The target is a phage tail terminator family protein from Apilactobacillus.

Target sequence: MLLELINSKLVDIFGENITIYRENVKAGFEEPAFFVPSSSIKSKPLLNKVYNIVYSCQVIYFPRPDHVNDDIESTELDLTFNFLDLKDYTVHNREFTKSDDALVFTFDIYGWVNPNKEGTKMKNLAN

Starting minibinder sequence: SSRRDRALIRAARRAFRRALREANGGDDGDYSEAERREVFETLRRVLERYFPAFLSRYSAAELRALLEE

Predicted structure:
């Protein structure tokens, strides 16, 4: 599942001690933290001979309150150098936006889903 | 170099060390020249795609020395 792959990649890049919120919580957000709920993934069909679906993914990072700009810059750079693939998927169309003292990271994953066969995937075919 | 260049170099060093460690199954050790070159070229492609102005300010040898520091 893409959510699990995203969470695992973030741990690989930033270490096991980072905070990742996977659900909306009512109170007590710690900072710094990543926010990656299930609503972070939107899918739509494609008319393409190689891929028939695109997943539009969003990861939000809430920085250290006392080092907002430096922490956002450092995190953006670490994502740029390391968030290149999710297992067998290539990460495409990576964009970073700063919004309300948070880093919004978006990217696309292209895939192939067959109604009768789960797990059919395209390996790294990036040009 | 600027403050932004320093932040970029630090991030690239972290990525270089991480990639070498992964290539060696998580073990620290003497990495071969071929392993170091392959990781360096991968990072250069990232720099070329996303930070071409930075890449143009350093020769390949200068950049490699900065990343291996």
């Amino acid at each position: 599942m893409l959510l699990e792959l995203i969470n695992s990649k973030l741990v690989d890049i930033f270490g096991e001690n980072i905070t990742i919120y996977r659900e909306n919580v009512k109170a007590g957000f710690e900072e710094p933290a990543f926010f990656v709920p299930s609503s972070s993934i939107k899918s739509k069909p494609l008319l393409n001979k190689v891929y028939n679906i695109v997943y539009s993914c969003q990861v939000i990072y809430f920085p250290r309150p006392d080092h907002v700009n430096d922490d956002i810059e450092s995190t953006e750079l670490d994502l740029t150098f390391n968030f290149l693939d999710l297992k067998d998927y290539t990460v495409h169309n990576r964009e970073f936006t700063k919004s309300d003292d948070a880093l919004v990271f978006t990217f696309d994953i292209y895939g192939w889903v067959n109604p009768n066969k789960e797990g059919t995937k395209m390996k790294n075919l990036a040009n | 170099s600027s403050r932004r260049d320093r932040a970029l170099i630090r991030a690239a060093r972290r990525a270089f060390r991480r990639a070498l460690r992964e290539a060696n199954g998580g073990d620290d050790g003497d990495y071969s020249e071929a392993e170091r070159r392959e990781v360096f070229e991968t990072l250069r492609r990232v720099l070329e795609r996303y930070f071409p102005a930075f890449l143009s300010r350093y020769s390949a040898a200068e950049l490699r020395a900065l990343l291996e520091e």

Nothing here is measured: all structures and changes in binding are computed predictions.

The first mutant changes the binder's leucine 47 to isoleucine, in helix 2, where the leucine rests against target Phe81. It is predicted to bind more tightly and becomes the template. Ile47 keeps that contact and binder Val46 now reaches target Thr80, so the new branching may help seat the helix.

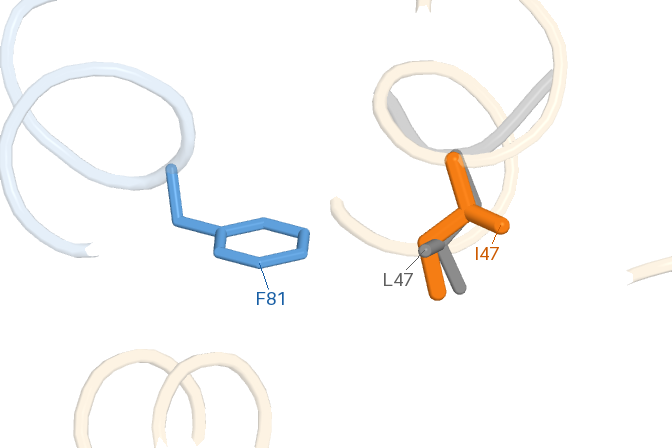
Leucine 47 to isoleucine beside target Phe81, with old side chains gray, new ones orange and target residues blue. The close-ups each come from a single predicted structure, whose polar contacts are dashed; the text follows the consensus of the predictions, so the two can differ.

Also in helix 2, tyrosine 50 to isoleucine replaces a ring lying against target Thr80 and Arg94. The predicted loss is large, and no reliable complex emerges. A short, branched, nonpolar side chain may be a poor partner for these polar residues.

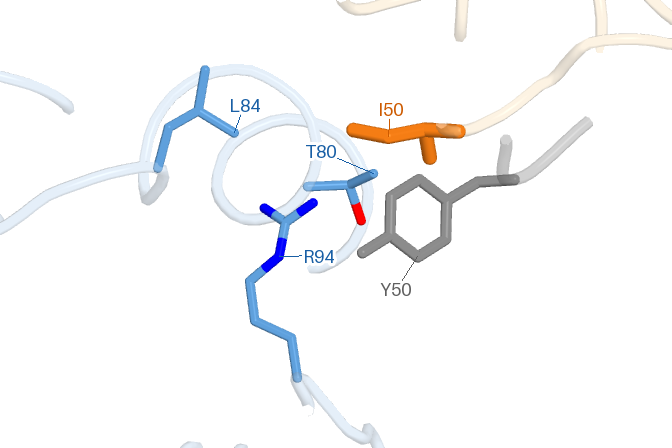
Tyrosine 50 to isoleucine, with target Thr80, Leu84 and Arg94.

One mutant combines alanine 7 to arginine and leucine 8 to isoleucine in helix 1 with arginine 44 to tyrosine and valine 46 to isoleucine in helix 2. Ala7 grazes target Glu73 and Leu77, Leu8 meets Phe81, Val46 meets Thr80 and Phe81, and Arg44 has no lasting partner. A gain is predicted, making this the template. Arg7 forms a salt bridge with target Glu73 and a hydrogen bond to the Asp70 backbone, while Ile46 extends to Leu84. Binder Arg14 loses its hydrogen bond to target Ser74. Positive charge suits the acidic patch, but no mutation can be credited individually.

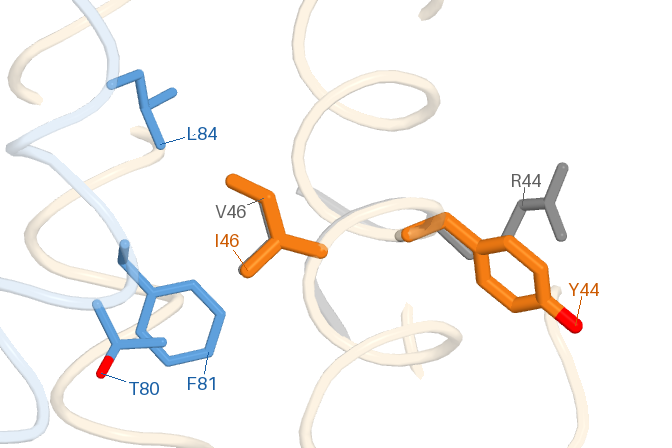
Valine 46 to isoleucine and arginine 44 to tyrosine, with target Thr80, Phe81 and Leu84.

Glutamate 22 to lysine, at a helix 1 position without stable contacts, is paired with tyrosine 50 to glutamate, which removes the ring from target Thr80 and Arg94. Predicted binding tightens, and both are carried forward. Lys22 bridges to target Asp12, and Glu50 retains Thr80. Better charge matching is a plausible cause, although binder Arg49 now sits near the like-charged target Arg94.

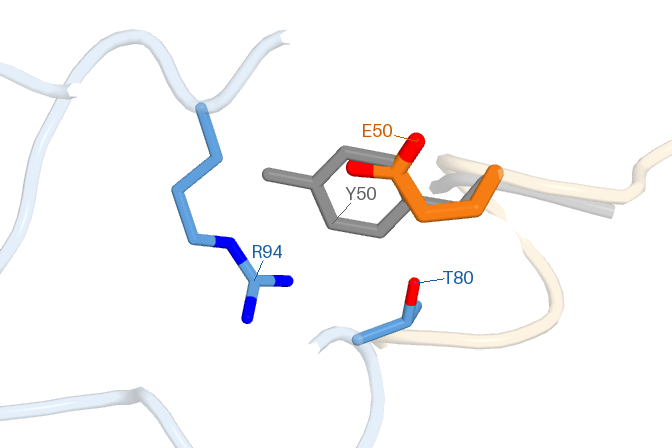
Tyrosine 50 to glutamate, with target Thr80 and Arg94.

Tyrosine 31 to alanine, in a loop, and phenylalanine 54 to leucine, in helix 3, accompany isoleucine 46 to valine. Only Ile46 engages the target, at Thr80, Phe81 and Leu84. This mutant is predicted to bind more tightly and takes over as the template. Val46 keeps the same partners and the other two positions stay off the interface, so the contacts leave the gain unexplained.

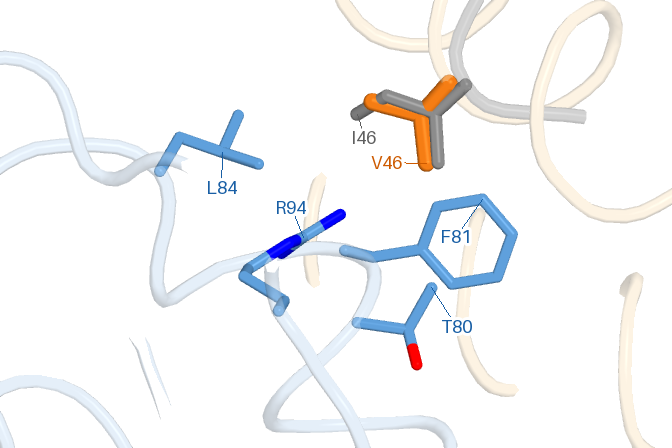
Isoleucine 46 to valine, with target Thr80, Phe81, Leu84 and Arg94.

Isoleucine 8 to tyrosine, lysine 22 to methionine and valine 46 to isoleucine alter residues touching, respectively, target Phe81, Asp12 and the Thr80/Phe81/Leu84 patch. Predicted binding is far weaker. Tyr8 meets Leu77 instead of Phe81, Met22 loses the salt bridge, and Ile46 leaves Thr80. The bulky ring may disturb the fit around Phe81, though its effect is not isolated.

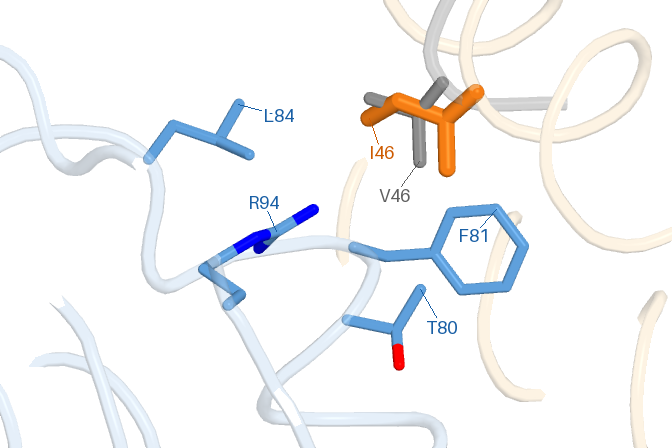
Valine 46 to isoleucine, with target Thr80, Phe81, Leu84 and Arg94.

Along helix 1, a mutant carries alanine 11 to leucine, alanine 15 to threonine, arginine 18 to tyrosine and lysine 22 to arginine. Both alanines touch target Phe81, and Ala11 also touches Leu77. Arg18 lies against target Ile13 and hydrogen-bonds to Asn82 and the Asp12 backbone, while Lys22 pairs with Asp12. The result is a large predicted loss, without a dependable binding arrangement. Crowding at the alanine sites and removal of Arg18's hydrogen bonds could both contribute.

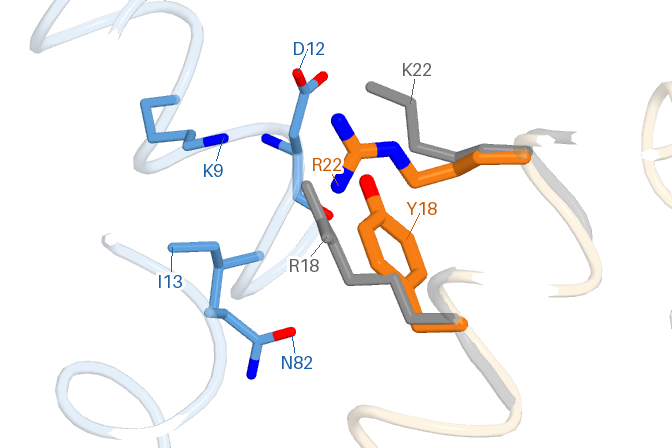
Arginine 18 to tyrosine and lysine 22 to arginine, overlaid on the template's pose, with target Lys9, Asp12, Ile13 and Asn82.

Arginine 7 to alanine, isoleucine 8 to leucine, lysine 22 to glutamate and glutamate 50 to tyrosine restore starting residues. In the template, Ile8 touches target Phe81, Arg7 bridges to Asp70 and Glu73, Lys22 to Asp12, and Glu50 by now to Arg94. The mutant is predicted to bind more weakly. Those bridges vanish, Leu8 shifts to Leu77, and Glu22 faces the like-charged Asp12, whose backbone loses its bond to binder Arg18. The charge pairs may matter collectively.

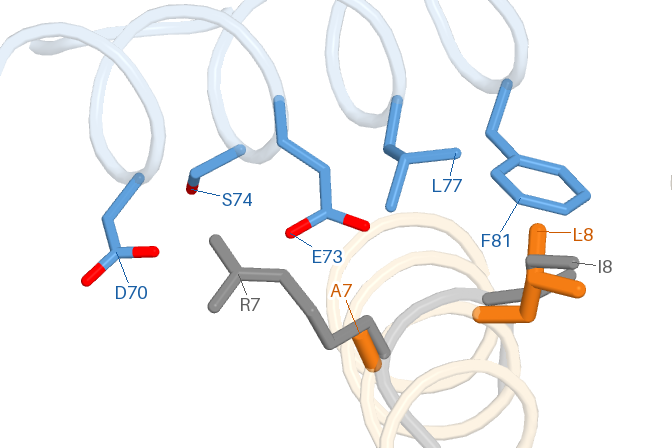
Arginine 7 to alanine and isoleucine 8 to leucine, with target Asp70, Glu73, Ser74, Leu77 and Phe81.

Alanine 12 to glycine removes a helix 1 methyl group from target Phe81, while glutamate 50 to leucine replaces a partner of Thr80 and Arg94. A loss is predicted. Both new residues only brush their neighbours, and binder Arg7 loses its bridge to target Asp70. Glycine may loosen the helix, and leucine cannot pair with Arg94.

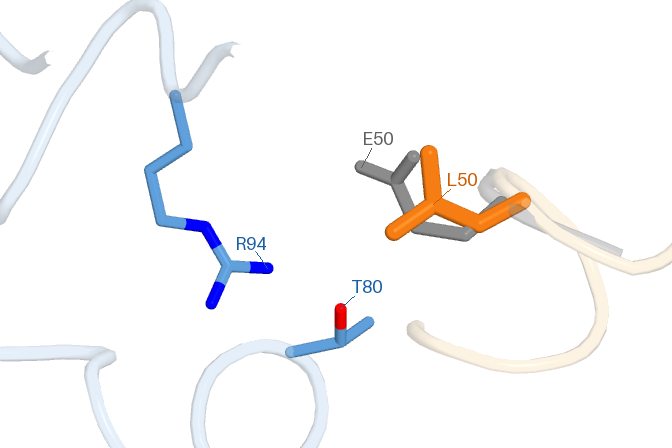
Glutamate 50 to leucine, with target Thr80 and Arg94.

Arginine 4 to methionine, arginine 18 to leucine and isoleucine 47 to lysine come together. Arg4, in helix 1, bridges to target Glu73, Arg18 bonds to Asp12 and Asn82, and Ile47 touches Phe81. Predicted binding weakens sharply, and the binder cannot be placed with confidence. Removing polar anchors while putting a charge beside Phe81 probably mismatches both kinds of surface.

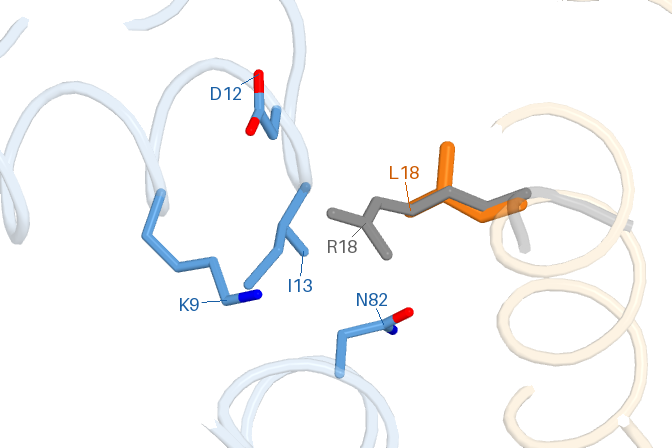
Arginine 18 to leucine, overlaid on the template's pose, with target Lys9, Asp12, Ile13 and Asn82.

Isoleucine 8 to tryptophan and alanine 11 to valine enlarge two residues facing target Phe81, the latter also touching Leu77. A large loss is predicted, with no trustworthy bound structure. The added bulk may keep helix 1 from approaching closely.

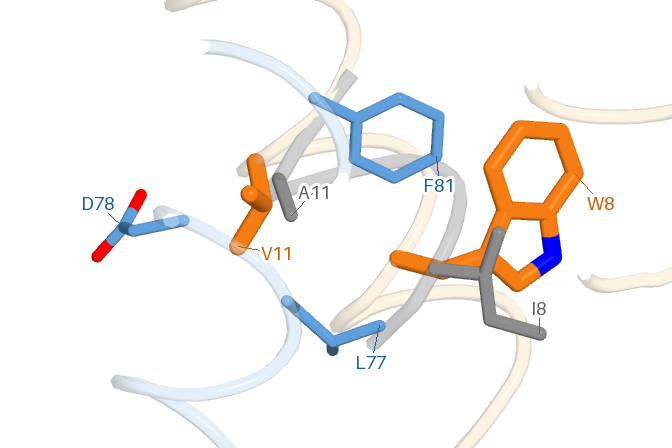
Alanine 11 to valine and isoleucine 8 to tryptophan, with target Leu77, Asp78 and Phe81.

Arginine 7 to serine replaces a partner of target Asp70 and Glu73, and phenylalanine 51 to tyrosine alters a loop residue covering Leu77, Thr80 and Phe81. Predicted binding is essentially unchanged, and the template stays. Tyr51 preserves the ring's contacts, Ser7 only skims the surface, and binder Arg18 gains a salt bridge to target Asp12. Arg7 appears dispensable here, unless the other changes compensate.

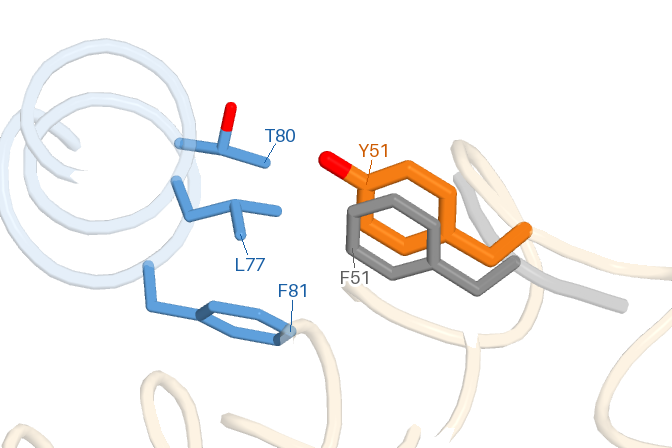
Phenylalanine 51 to tyrosine, with target Leu77, Thr80 and Phe81.

Arginine 49 to tyrosine removes a helix 2 positive charge near target Arg94. The mutant is predicted to bind about as tightly and is not adopted. Tyr49 finds no stable partner, and the repulsion it relieves is probably minor.

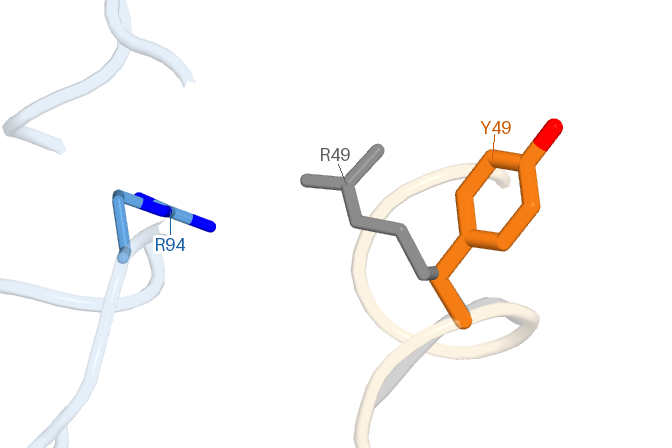
Arginine 49 to tyrosine, with target Arg94.

Lysine 22 to glutamate reverses the charge facing target Asp12, while leucine 43 to alanine shortens a helix 2 residue touching Phe81. Little change is predicted, and the template is retained. Glu22 sits near the like-charged Asp12, Ala43 scarcely reaches Phe81, and binder Arg7 loses its bridge to target Asp70. These contacts seem secondary, so the earlier gain may owe more to Glu50 than to Lys22.

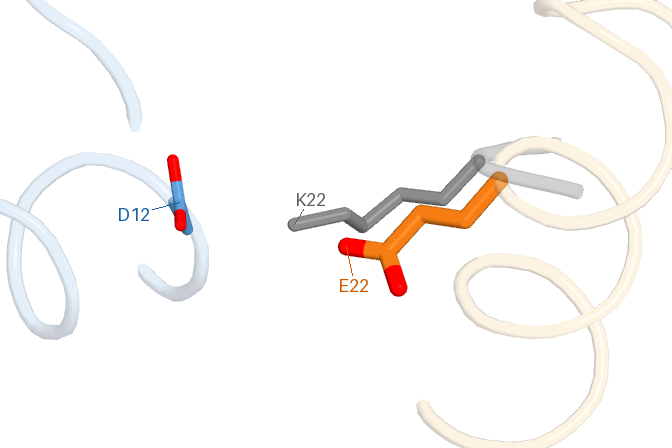
Lysine 22 to glutamate, with target Asp12.

On its own, alanine 11 to leucine enlarges the residue against target Leu77 and Phe81. Weaker binding is predicted. Leu11 keeps both partners, but binder Arg7 now touches target Leu77 and binder Arg3 loses a salt bridge to Asp70. The larger side chain probably nudges helix 1 out of position.

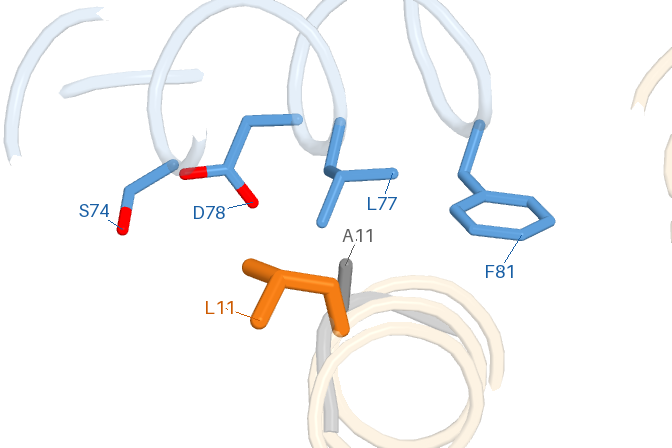
Alanine 11 to leucine, with target Ser74, Leu77, Asp78 and Phe81.

Phenylalanine 16 to tyrosine, off the interface in helix 1, accompanies phenylalanine 51 to aspartate, at the ring covering target Leu77, Thr80 and Phe81. This mutant is predicted to bind more weakly. Neither new residue holds a contact. Uncovering the largely nonpolar patch is the likelier cause, since a mutant that keeps a ring at 51 shows no predicted loss.

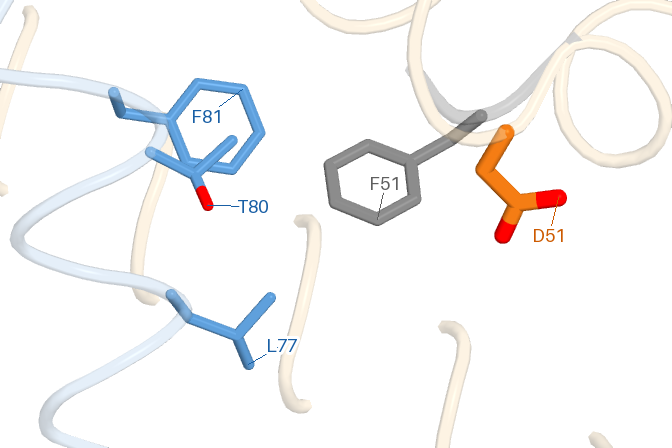
Phenylalanine 51 to aspartate, with target Leu77, Thr80 and Phe81.

Arginine 7 to tyrosine, isoleucine 8 to arginine and alanine 11 to isoleucine change residues touching target Asp70/Glu73, Phe81 and Leu77/Phe81, respectively. The predicted loss is large. Tyr7 moves to Ser74 and Leu77, Arg8 trades Phe81 for Leu77, and Ile11 additionally presses on Asp78. Binder Arg3 loses its bridge to target Asp70. Crowding at 11 and lost charge pairs may compound each other.

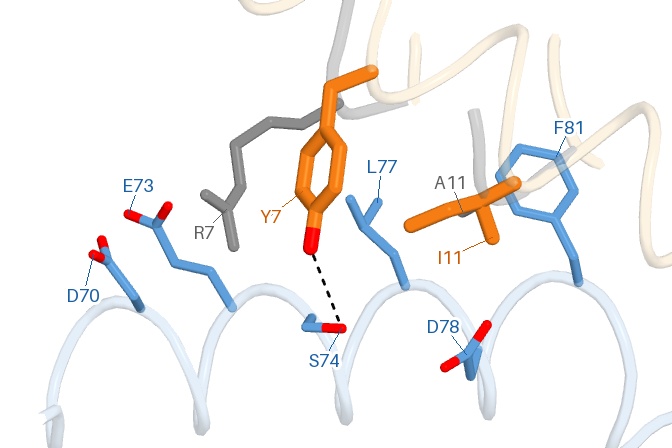
Arginine 7 to tyrosine and alanine 11 to isoleucine, with target Asp70, Glu73, Ser74, Leu77, Asp78 and Phe81.

The best design is the fifth mutant, which has a confidently modelled interface and is predicted to bind much more tightly than the start.

Final sequence: SSRRDRRIIRAARRAFRRALRKANGGDDGDASEAERREVFETLYRVIEREFPALLSRYSAAELRALLEE

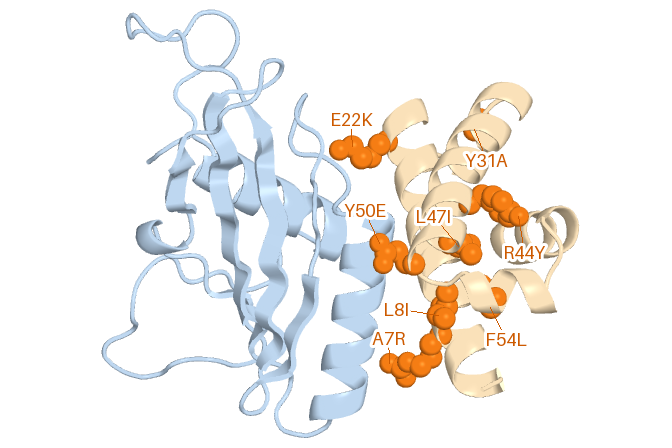
The final complex, with the target pale blue, the binder pale orange and side chains differing from the start as orange spheres.

The predictions favor a close nonpolar fit around target Phe81 and its neighbours Leu77, Thr80 and Leu84. The binder supplies it with alanines at 11, 12 and 15, medium aliphatic side chains at 8 and 46, isoleucine at 47 and an aromatic ring at 51. Around this core, the favored design matches charges: Arg3, Arg4 and Arg7 face target Asp70 and Glu73, Arg14 faces Asp78, and Glu50 faces Arg94. Binder Arg18 hydrogen-bonds to target Asp12 and Asn82, while positions 22, 43 and 49 appear more forgiving.

The clearest substitutions to avoid, each predicted to weaken binding by itself, are leucine at 11 and isoleucine at 50. Large rings at 8, charges at 8, 47 or 51, and replacement of Arg18 also accompany predicted losses, although only in combination with other mutations.